Mutating a minibinder against a bacterial acetyltransferase

The target was a bacterial acetyltransferase, or possibly one domain of it.

Target sequence: MFLRNVSNGDLAQVLKQGELTDPNSTSVTVRYHAGEEAGDPVSVEKSGLVFPSGEALPKCWLDAHYRVSF

Starting binder sequence: MRKVLRKLLNEIKKNAGLPEEEQEKEFVKVALKEVEGFSKKEKDELMRRLYKEAEISEYPRAIHHMIHIIWELKNR

In silico complex, binder last:
Amino acid sequence: MFLRNVSNGDLAQVLKQGELTDPNSTSVTVRYHAGEEAGDPVSVEKSGLVFPSGEALPKCWLDAHYRVSF
Amino acid sequence: MRKVLRKLLNEIKKNAGLPEEEQEKEFVKVALKEVEGFSKKEKDELMRRLYKEAEISEYPRAIHHMIHIIWELKNR
């Protein structure tokens, strides 16, 4: 899965998807792809990431108190 | 399974532009109608197919919102 860094527009490949979807994790381990080269794994704040389209991440990934109302 | 997946993807596309609170209401309706009766294994397979769809979607936030709703149905 790829996300986009808001500050510089770089694409970040998610390496630990469990961190991404877990609202108790404020950060996620990624590898930046700047052009043709892939970077080393780094931990980044989810608040600085969006989908490649620019869409925000879903609330359920960010808010540990989020519950669906049935 | 294929019929339900198509129905969910149509609802996701239809409601992708809604604020998350309003989107949730619409997604909960369709999930209760179409997905609640699935076994845990069927819910897992449906979520897996939706994850795959999200890789190529114009609406990744909405698909992942639906996946979470199904996950909560599974764990009720």
């Amino acid at each position: 899965m790829f996300l986009r860094n808001v500050s510089n527009g770089d694409l970040a490949q998610v390496l630990k998807q469990g961190e991404l979807t877990d609202p108790n994790s404020t950060s996620v381990t990624v590898r930046y792809h700047a052009g043709e080269e892939a970077g080393d794994p780094v931990s980044v704040e989810k608040s600085g990431l969006v989908f490649p389209s620019g869409e925000a991440l879903p609330k359920c990934w960010l808010d540990a108190h989020y519950r669906v109302s049935f | 399974m294929r019929k339900v997946l198509r129905k969910l993807l149509n609802e996701i596309k239809k409601n992708a532009g809604l604020p998350e609170e309003e989107q949730e209401k619409e997604f909960v309706k369709v999930a209760l109608k179409e997905v609640e009766g699935f076994s845990k294994k069927e819910k897992d397979e449906l979520m897996r197919r939706l994850y795959k769809e999200a890789e190529i979607s114009e609406y990744p936030r909405a698909i992942h919102h639906m996946i979470h709703i199904i996950w909560e149905l599974k764990n009720r």

All structures and binding effects described here were computed rather than measured, and are at best reasonable guesses.

The first variant changed E to R at position 72, in the binder's fourth helix. E72 had hydrogen-bonded to the backbone of target V68 and lain against V68 and F70. The R72 form was predicted to grip the target far less tightly, and no reliable bound arrangement emerged. Losing the hydrogen bond, or putting a positive charge a turn away from the binder's R76, may have been responsible.

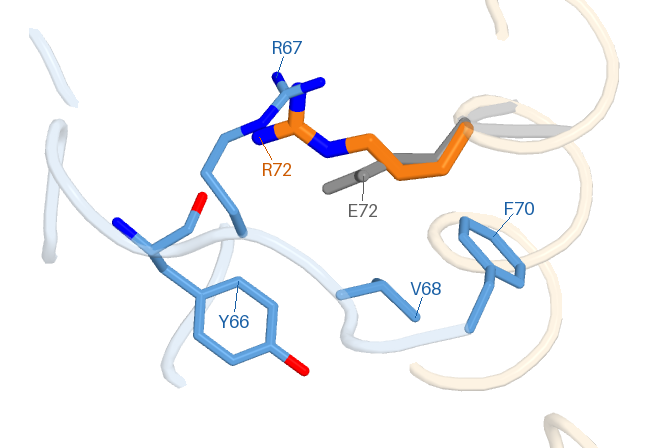
E to R at binder position 72 with target Y66, R67, V68 and F70, the old side chain in gray, the new in orange and the target in blue. Here and below, any dashes link polar atoms that lie close in one sampled model; the text counts only contacts that most of the models share.

Next came E to F at position 20, L to N at 32 and P to L at 60. In the second helix, E20 had hydrogen-bonded to the backbone of target K59 and L32 had touched target F70, while P60, in the fourth, rested on target F51. Predicted binding after these mutations was far weaker, with the binder's placement uncertain. Phenylalanine cannot make that hydrogen bond and asparagine is a poor partner for an aromatic ring, so either could have contributed.

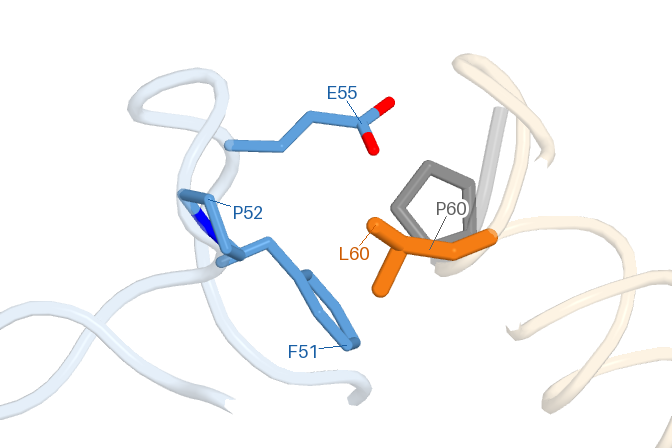
P to L at binder position 60, with target F51, P52 and E55.

The starting design then received P to L at position 60, R to K at 61 and R to T at 76. P60 had touched target F51 and R76 target F70. R61 had stretched across target F51, E55, A56 and P58, its backbone hydrogen-bonding to E55. According to the prediction, the binder became much worse at holding the target, and it had no dependable pose. Lysine keeps the charge but lacks arginine's flat end, which might have mattered, though its effect was not isolated.

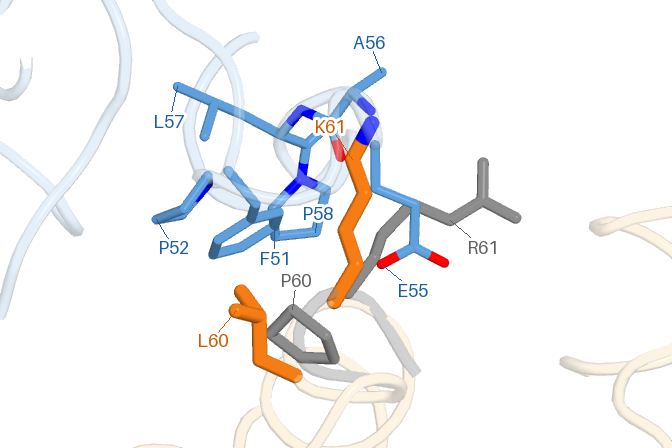
R to K at binder position 61 and P to L at 60, with target F51, E55, A56 and P58.

Another variant combined R to K at position 6, a first-helix residue with no lasting target contact, and E to Y at 20, the partner of the target's K59 backbone. This was probably a worse binder, and it could not be docked with confidence. The tyrosine seemed the likelier cause, since it replaced an interface carboxylate with a bulky ring.

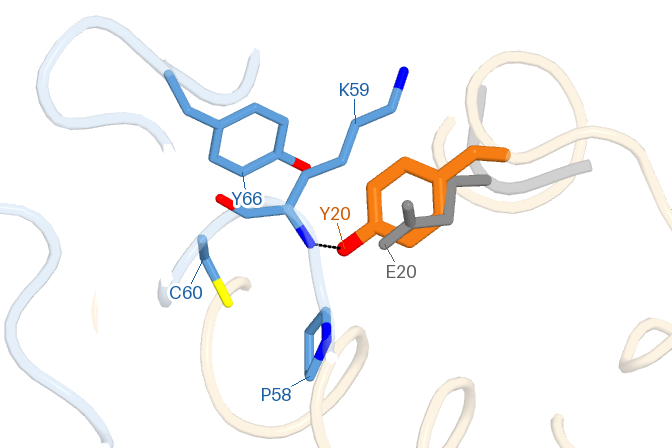
E to Y at binder position 20, with target P58, K59, C60 and Y66.

E to M at position 24 was tried with P to V at 60 and E to D at 72. E24, in the second helix, had hydrogen-bonded to target Y66 and the S69 backbone while lying against Y66 and V68. P60 had met target F51, and E72 target V68 and F70. This form was expected to grip far less tightly, and its position was unresolved. Methionine could hardly reproduce the hydrogen bonds of E24, and aspartate may have had too little reach.

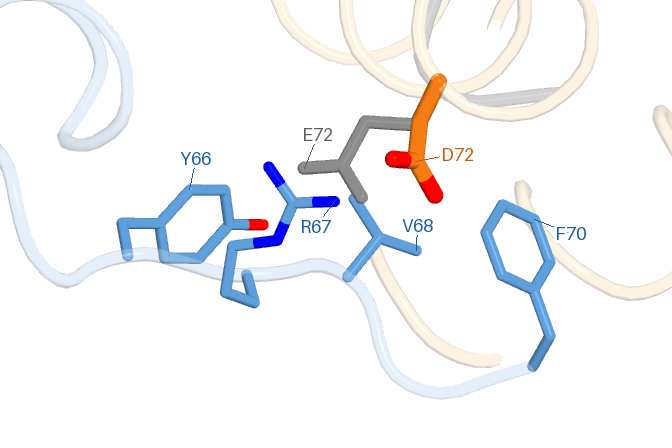
E to D at binder position 72, with target Y66, R67, V68 and F70.

The next mutations were V to E at position 28, F to M at 38 and R to Q at 61. V28, in the second helix, had touched target F70, the loop residue F38 had no regular target partner, and R61 had covered the patch from target F51 to P58. Computed binding was far weaker, without a trustworthy complex. A carboxylate beside the F70 ring was one plausible cost, and a shorter side chain at 61 another.

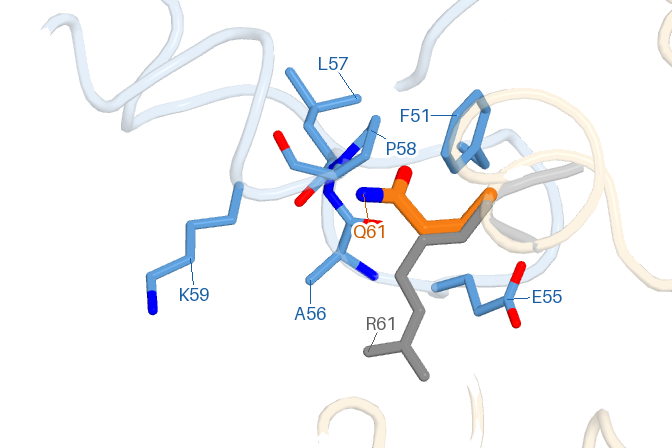
R to Q at binder position 61, with target F51, E55, A56 and P58.

Y to R at position 51 was then paired with R to Q at 76. The binder's Y51, in the third helix, had only grazed target T21, and R76, at the chain's end, had leaned on target F70. The prediction made this binder better at holding the target, and it became the best design so far. R51 had no persistent target contact, while Q76 still met F70. Binder I69 gained a contact with F70, and E24 lost its hydrogen bond to the target's S69 backbone. Closer packing around F70 may have helped, but neither mutation could be credited alone.

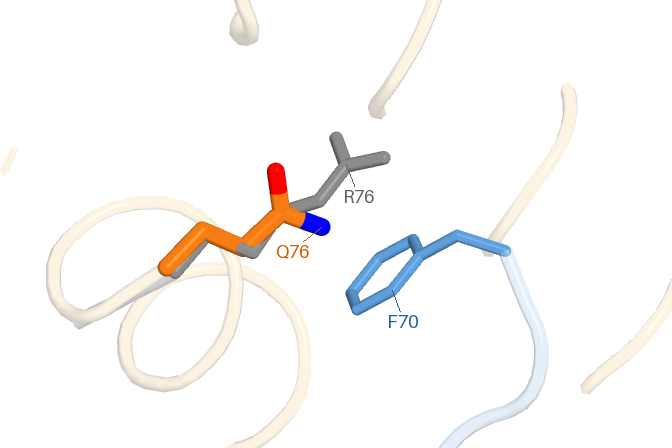
R to Q at binder position 76, with target F70.

Onto that design went E to G at position 20, P to D at 60 and E to G at 72. The glutamates had hydrogen-bonded to the target backbone at K59 and V68, respectively, and P60 had sat against target F51. The result was probably a far worse binder, with no settled pose. Glycines remove side-chain contacts and tend to loosen helices, and aspartate offers little to an aromatic ring.

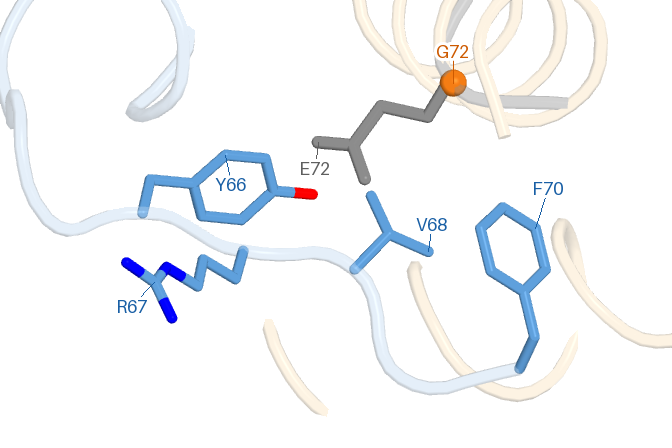
E to G at binder position 72, with target Y66, R67, V68 and F70.

A single mutation followed, L to V at position 73, where the leucine had packed against target F70 from the fourth helix. The V73 form was predicted to grip far less tightly and could not be placed reliably. Valine is also hydrophobic, but it is shorter and less comfortable in a helix, so leucine's particular shape probably mattered.

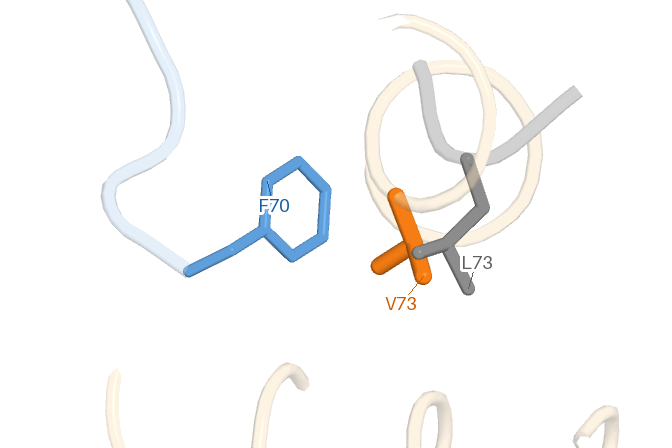
L to V at binder position 73, with target F70.

The following variant carried K to E at position 13, E to S at 36 and E to R at 72. K13 and E36, in the first and second helices, had no sustained target contacts, whereas E72 still held the backbone of target V68 and touched V68 and F70. Modelled binding was stronger, and all three mutations joined the best design so far. E13 and S36 stayed clear of the target, and R72 lay against V68 and F70 without the hydrogen bond. Since R72 alone had fared very badly in the starting design, context evidently mattered. Perhaps the earlier removal of R76 eased charge repulsion, but the contacts did not explain the gain.

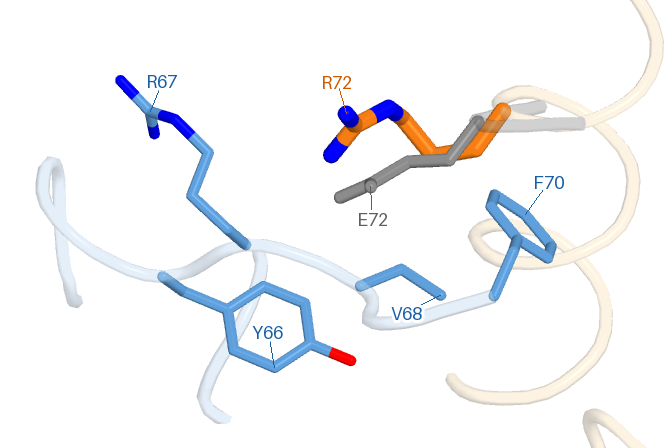
E to R at binder position 72, with target Y66, R67, V68 and F70.

That design was given E to P at position 20, P to H at 60 and R to V at 72, replacing partners of target K59, of F51, and of V68 and F70, respectively. By the prediction, it became much worse at holding the target, and the pose was in doubt. Proline may have disturbed the second helix as well as removing a hydrogen bond, and valine lacks arginine's reach.

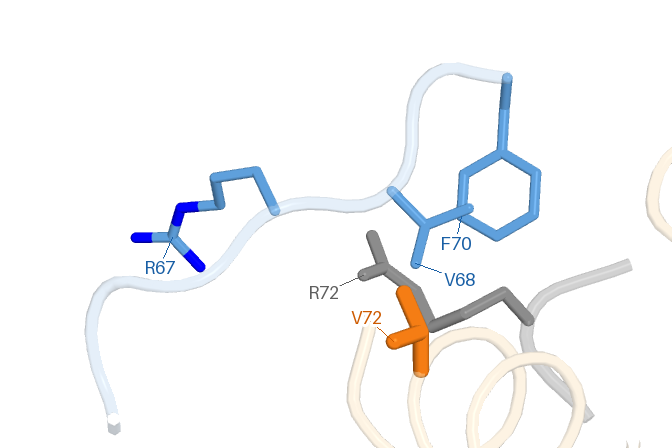
R to V at binder position 72, with target R67, V68 and F70.

Then came E to R at position 21, L to F at 73 and Q to L at 76. E21 had brushed target K59, L73 had rested on target F70, and Q76 by now met that ring only lightly. This was probably a much poorer binder, lacking any convincing complex. Arginine might have repelled K59, and phenylalanine might have fitted badly where leucine had sat.

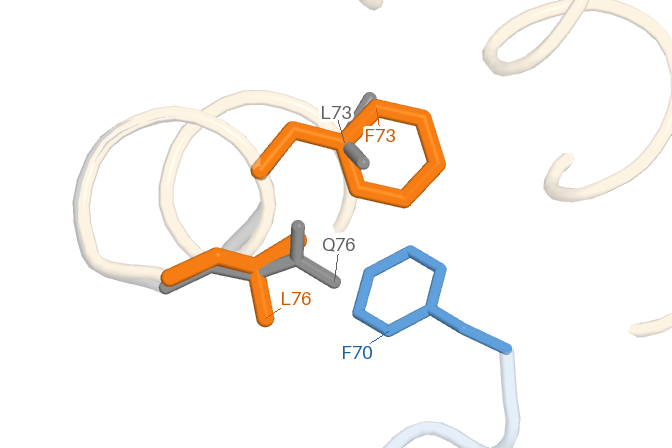
L to F at binder position 73 and Q to L at 76, with target F70.

E to W at position 20 was combined with I to M at 69. E20 had touched target K59 and bonded to its backbone, and I69, in the fourth helix, had lain against target V68 and F70. This form was computed to grip far less tightly, with no assured placement. As with the other replacements at 20, the lost carboxylate was a suspect, though flexible methionine may also have packed less well than isoleucine.

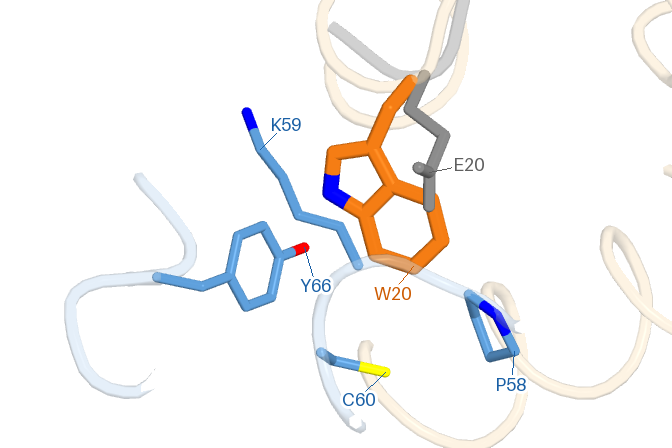
E to W at binder position 20, with target P58, K59, C60 and Y66.

P to R at position 60 came with A to Y at 62, both in the fourth helix. P60 had contacted target F51, and A62 had no stable target partner. Binding was expected to be far weaker, and the docking was unreliable. Compact proline may suit both F51 and the start of this helix, although the large tyrosine could equally have upset the binder's own packing.

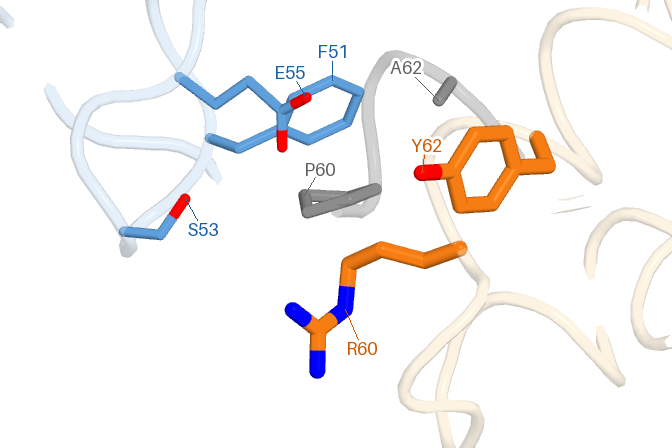
P to R at binder position 60 and A to Y at 62, with target F51, S53 and E55.

The next set was E to D at position 21, V to A at 28 and L to V at 73. E21 had skimmed target K59, and both V28 and L73 had touched target F70. The binder was predicted to be far worse at holding the target and found no clear pose. V73 had been very damaging by itself earlier, so it may have sufficed here, with alanine perhaps further uncovering F70.

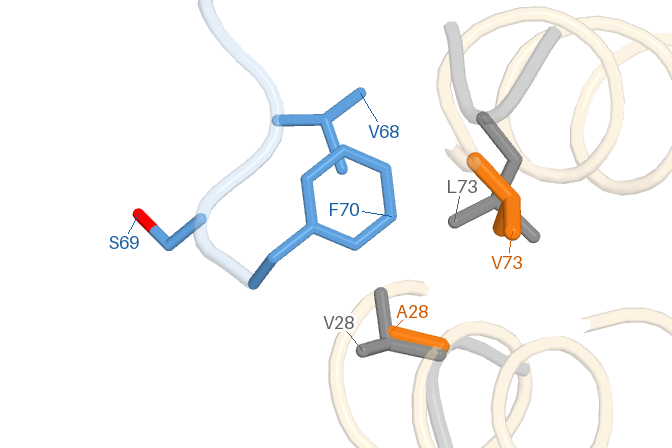
V to A at binder position 28 and L to V at 73, with target V68, S69 and F70.

Neighbouring turns of the second helix then received E to I at position 20 and E to R at 24. The glutamates had hydrogen-bonded to the target's K59 backbone and Y66, respectively. The outcome was probably a far worse binder, its location on the target uncertain. Both hydrogen-bond acceptors were gone, and the added positive charge may have sat poorly near target K59.

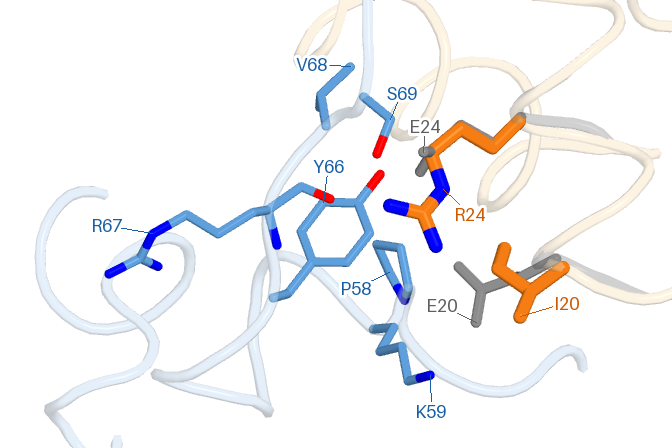
E to R at binder position 24 and E to I at 20, with target K59, Y66, V68 and S69.

I to D at position 69 was tried with R to M at 72. Both original residues had lain against target V68 and F70. This form was modelled as gripping far less tightly. D69 only grazed those residues, and M72 kept F70 but lost V68. Binder E20 lost its hydrogen bond to target K59, and E24 left Y66 for a salt bridge with K59. Binder V28 picked up target V68, and R61 bonded to the backbone of target A56, but these gains apparently did not compensate. A charge facing the hydrophobic pair was a likely source of the rearrangement.

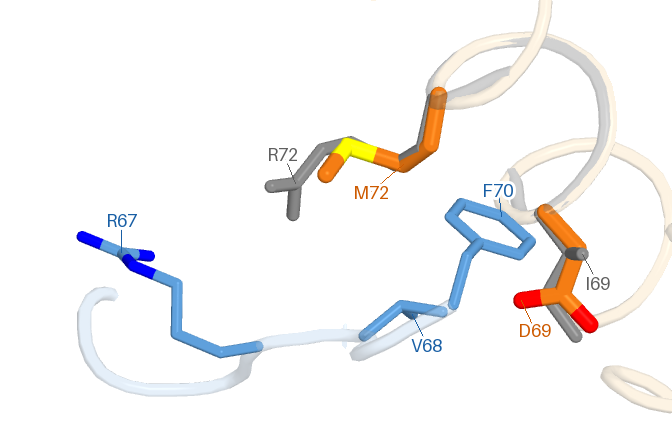
R to M at binder position 72 and I to D at 69, with target R67, V68 and F70.

I to F at position 63 altered a fourth-helix residue with no consistent target contact. Predicted binding after this mutation was stronger, and F63 entered the best design so far. It made no steady contact either, but binder R61 gained target L57 while giving up F51 and A56. The effect was presumably indirect, perhaps through the larger ring adjusting how the helix sat within the binder.

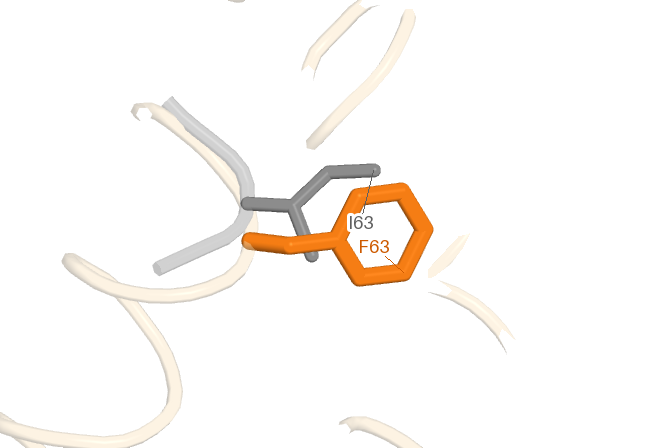
I to F at binder position 63, with no target residue near enough to draw.

E to K at position 58 reversed the charge of a binder loop residue that had only brushed target E55. According to the prediction, this left the binder about as good at holding the target, and it was not kept. K58 touched E55 just as lightly, probably too loosely for the opposite charges to matter.

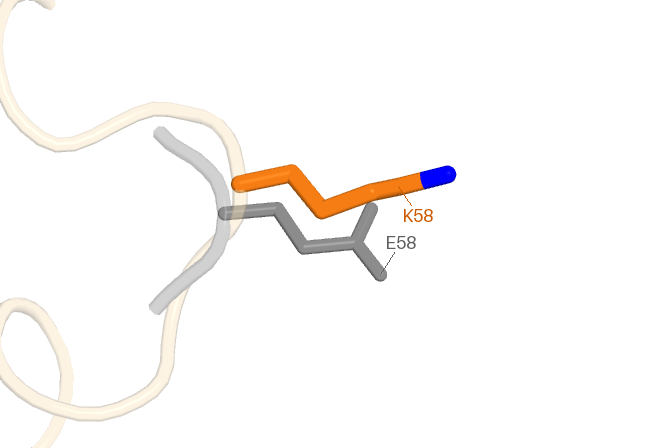
E to K at binder position 58, with no target residue near enough to draw.

The best design overall carried K to E at position 13, E to S at 36, Y to R at 51, I to F at 63, E to R at 72 and R to Q at 76. It was predicted to bind far better than the starting design, with a confidently modelled interface in which E24 again reached the backbone of target S69.

Final binder sequence: MRKVLRKLLNEIEKNAGLPEEEQEKEFVKVALKEVSGFSKKEKDELMRRLRKEAEISEYPRAFHHMIHIIWRLKNQ

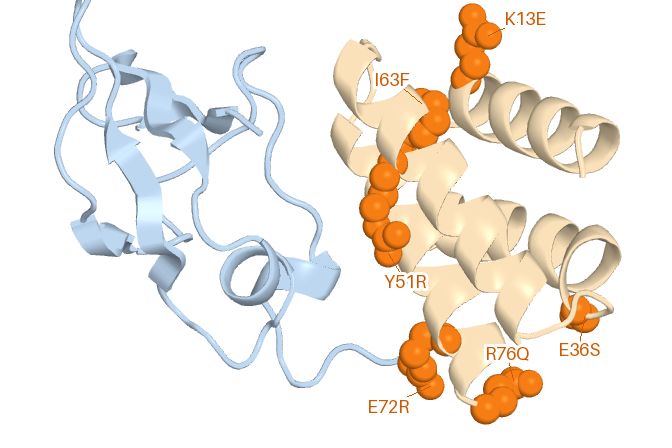
The whole final complex, with the target pale blue, the binder pale orange and side chains that differ from the start as orange spheres.

For this target, the predictions favored hydrophobic cover for V68 and F70, supplied by binder V28, L32, I69 and L73, with the long side chain of R72 alongside. They favored glutamates at binder positions 20 and 24, hydrogen-bonding to the target's K59 backbone and Y66. Along the fourth helix, compact P60 met target F51, and R61 covered target E55, L57 and P58. The binder's histidines were never varied, but H64 lay against target F51 and W61, H65 hydrogen-bonded to Y66, and H68 touched C60 and Y66.

The predictions argued most directly against shortening L73 to valine. They also disfavored replacing E20, E24, P60 or R61, or putting acids at 28 or 69, although those changes always came with other mutations. Arginine at 72 was favored only in a changed background. The computed gains all involved positions at the edge of the interface or outside it, with the central side chains left in place.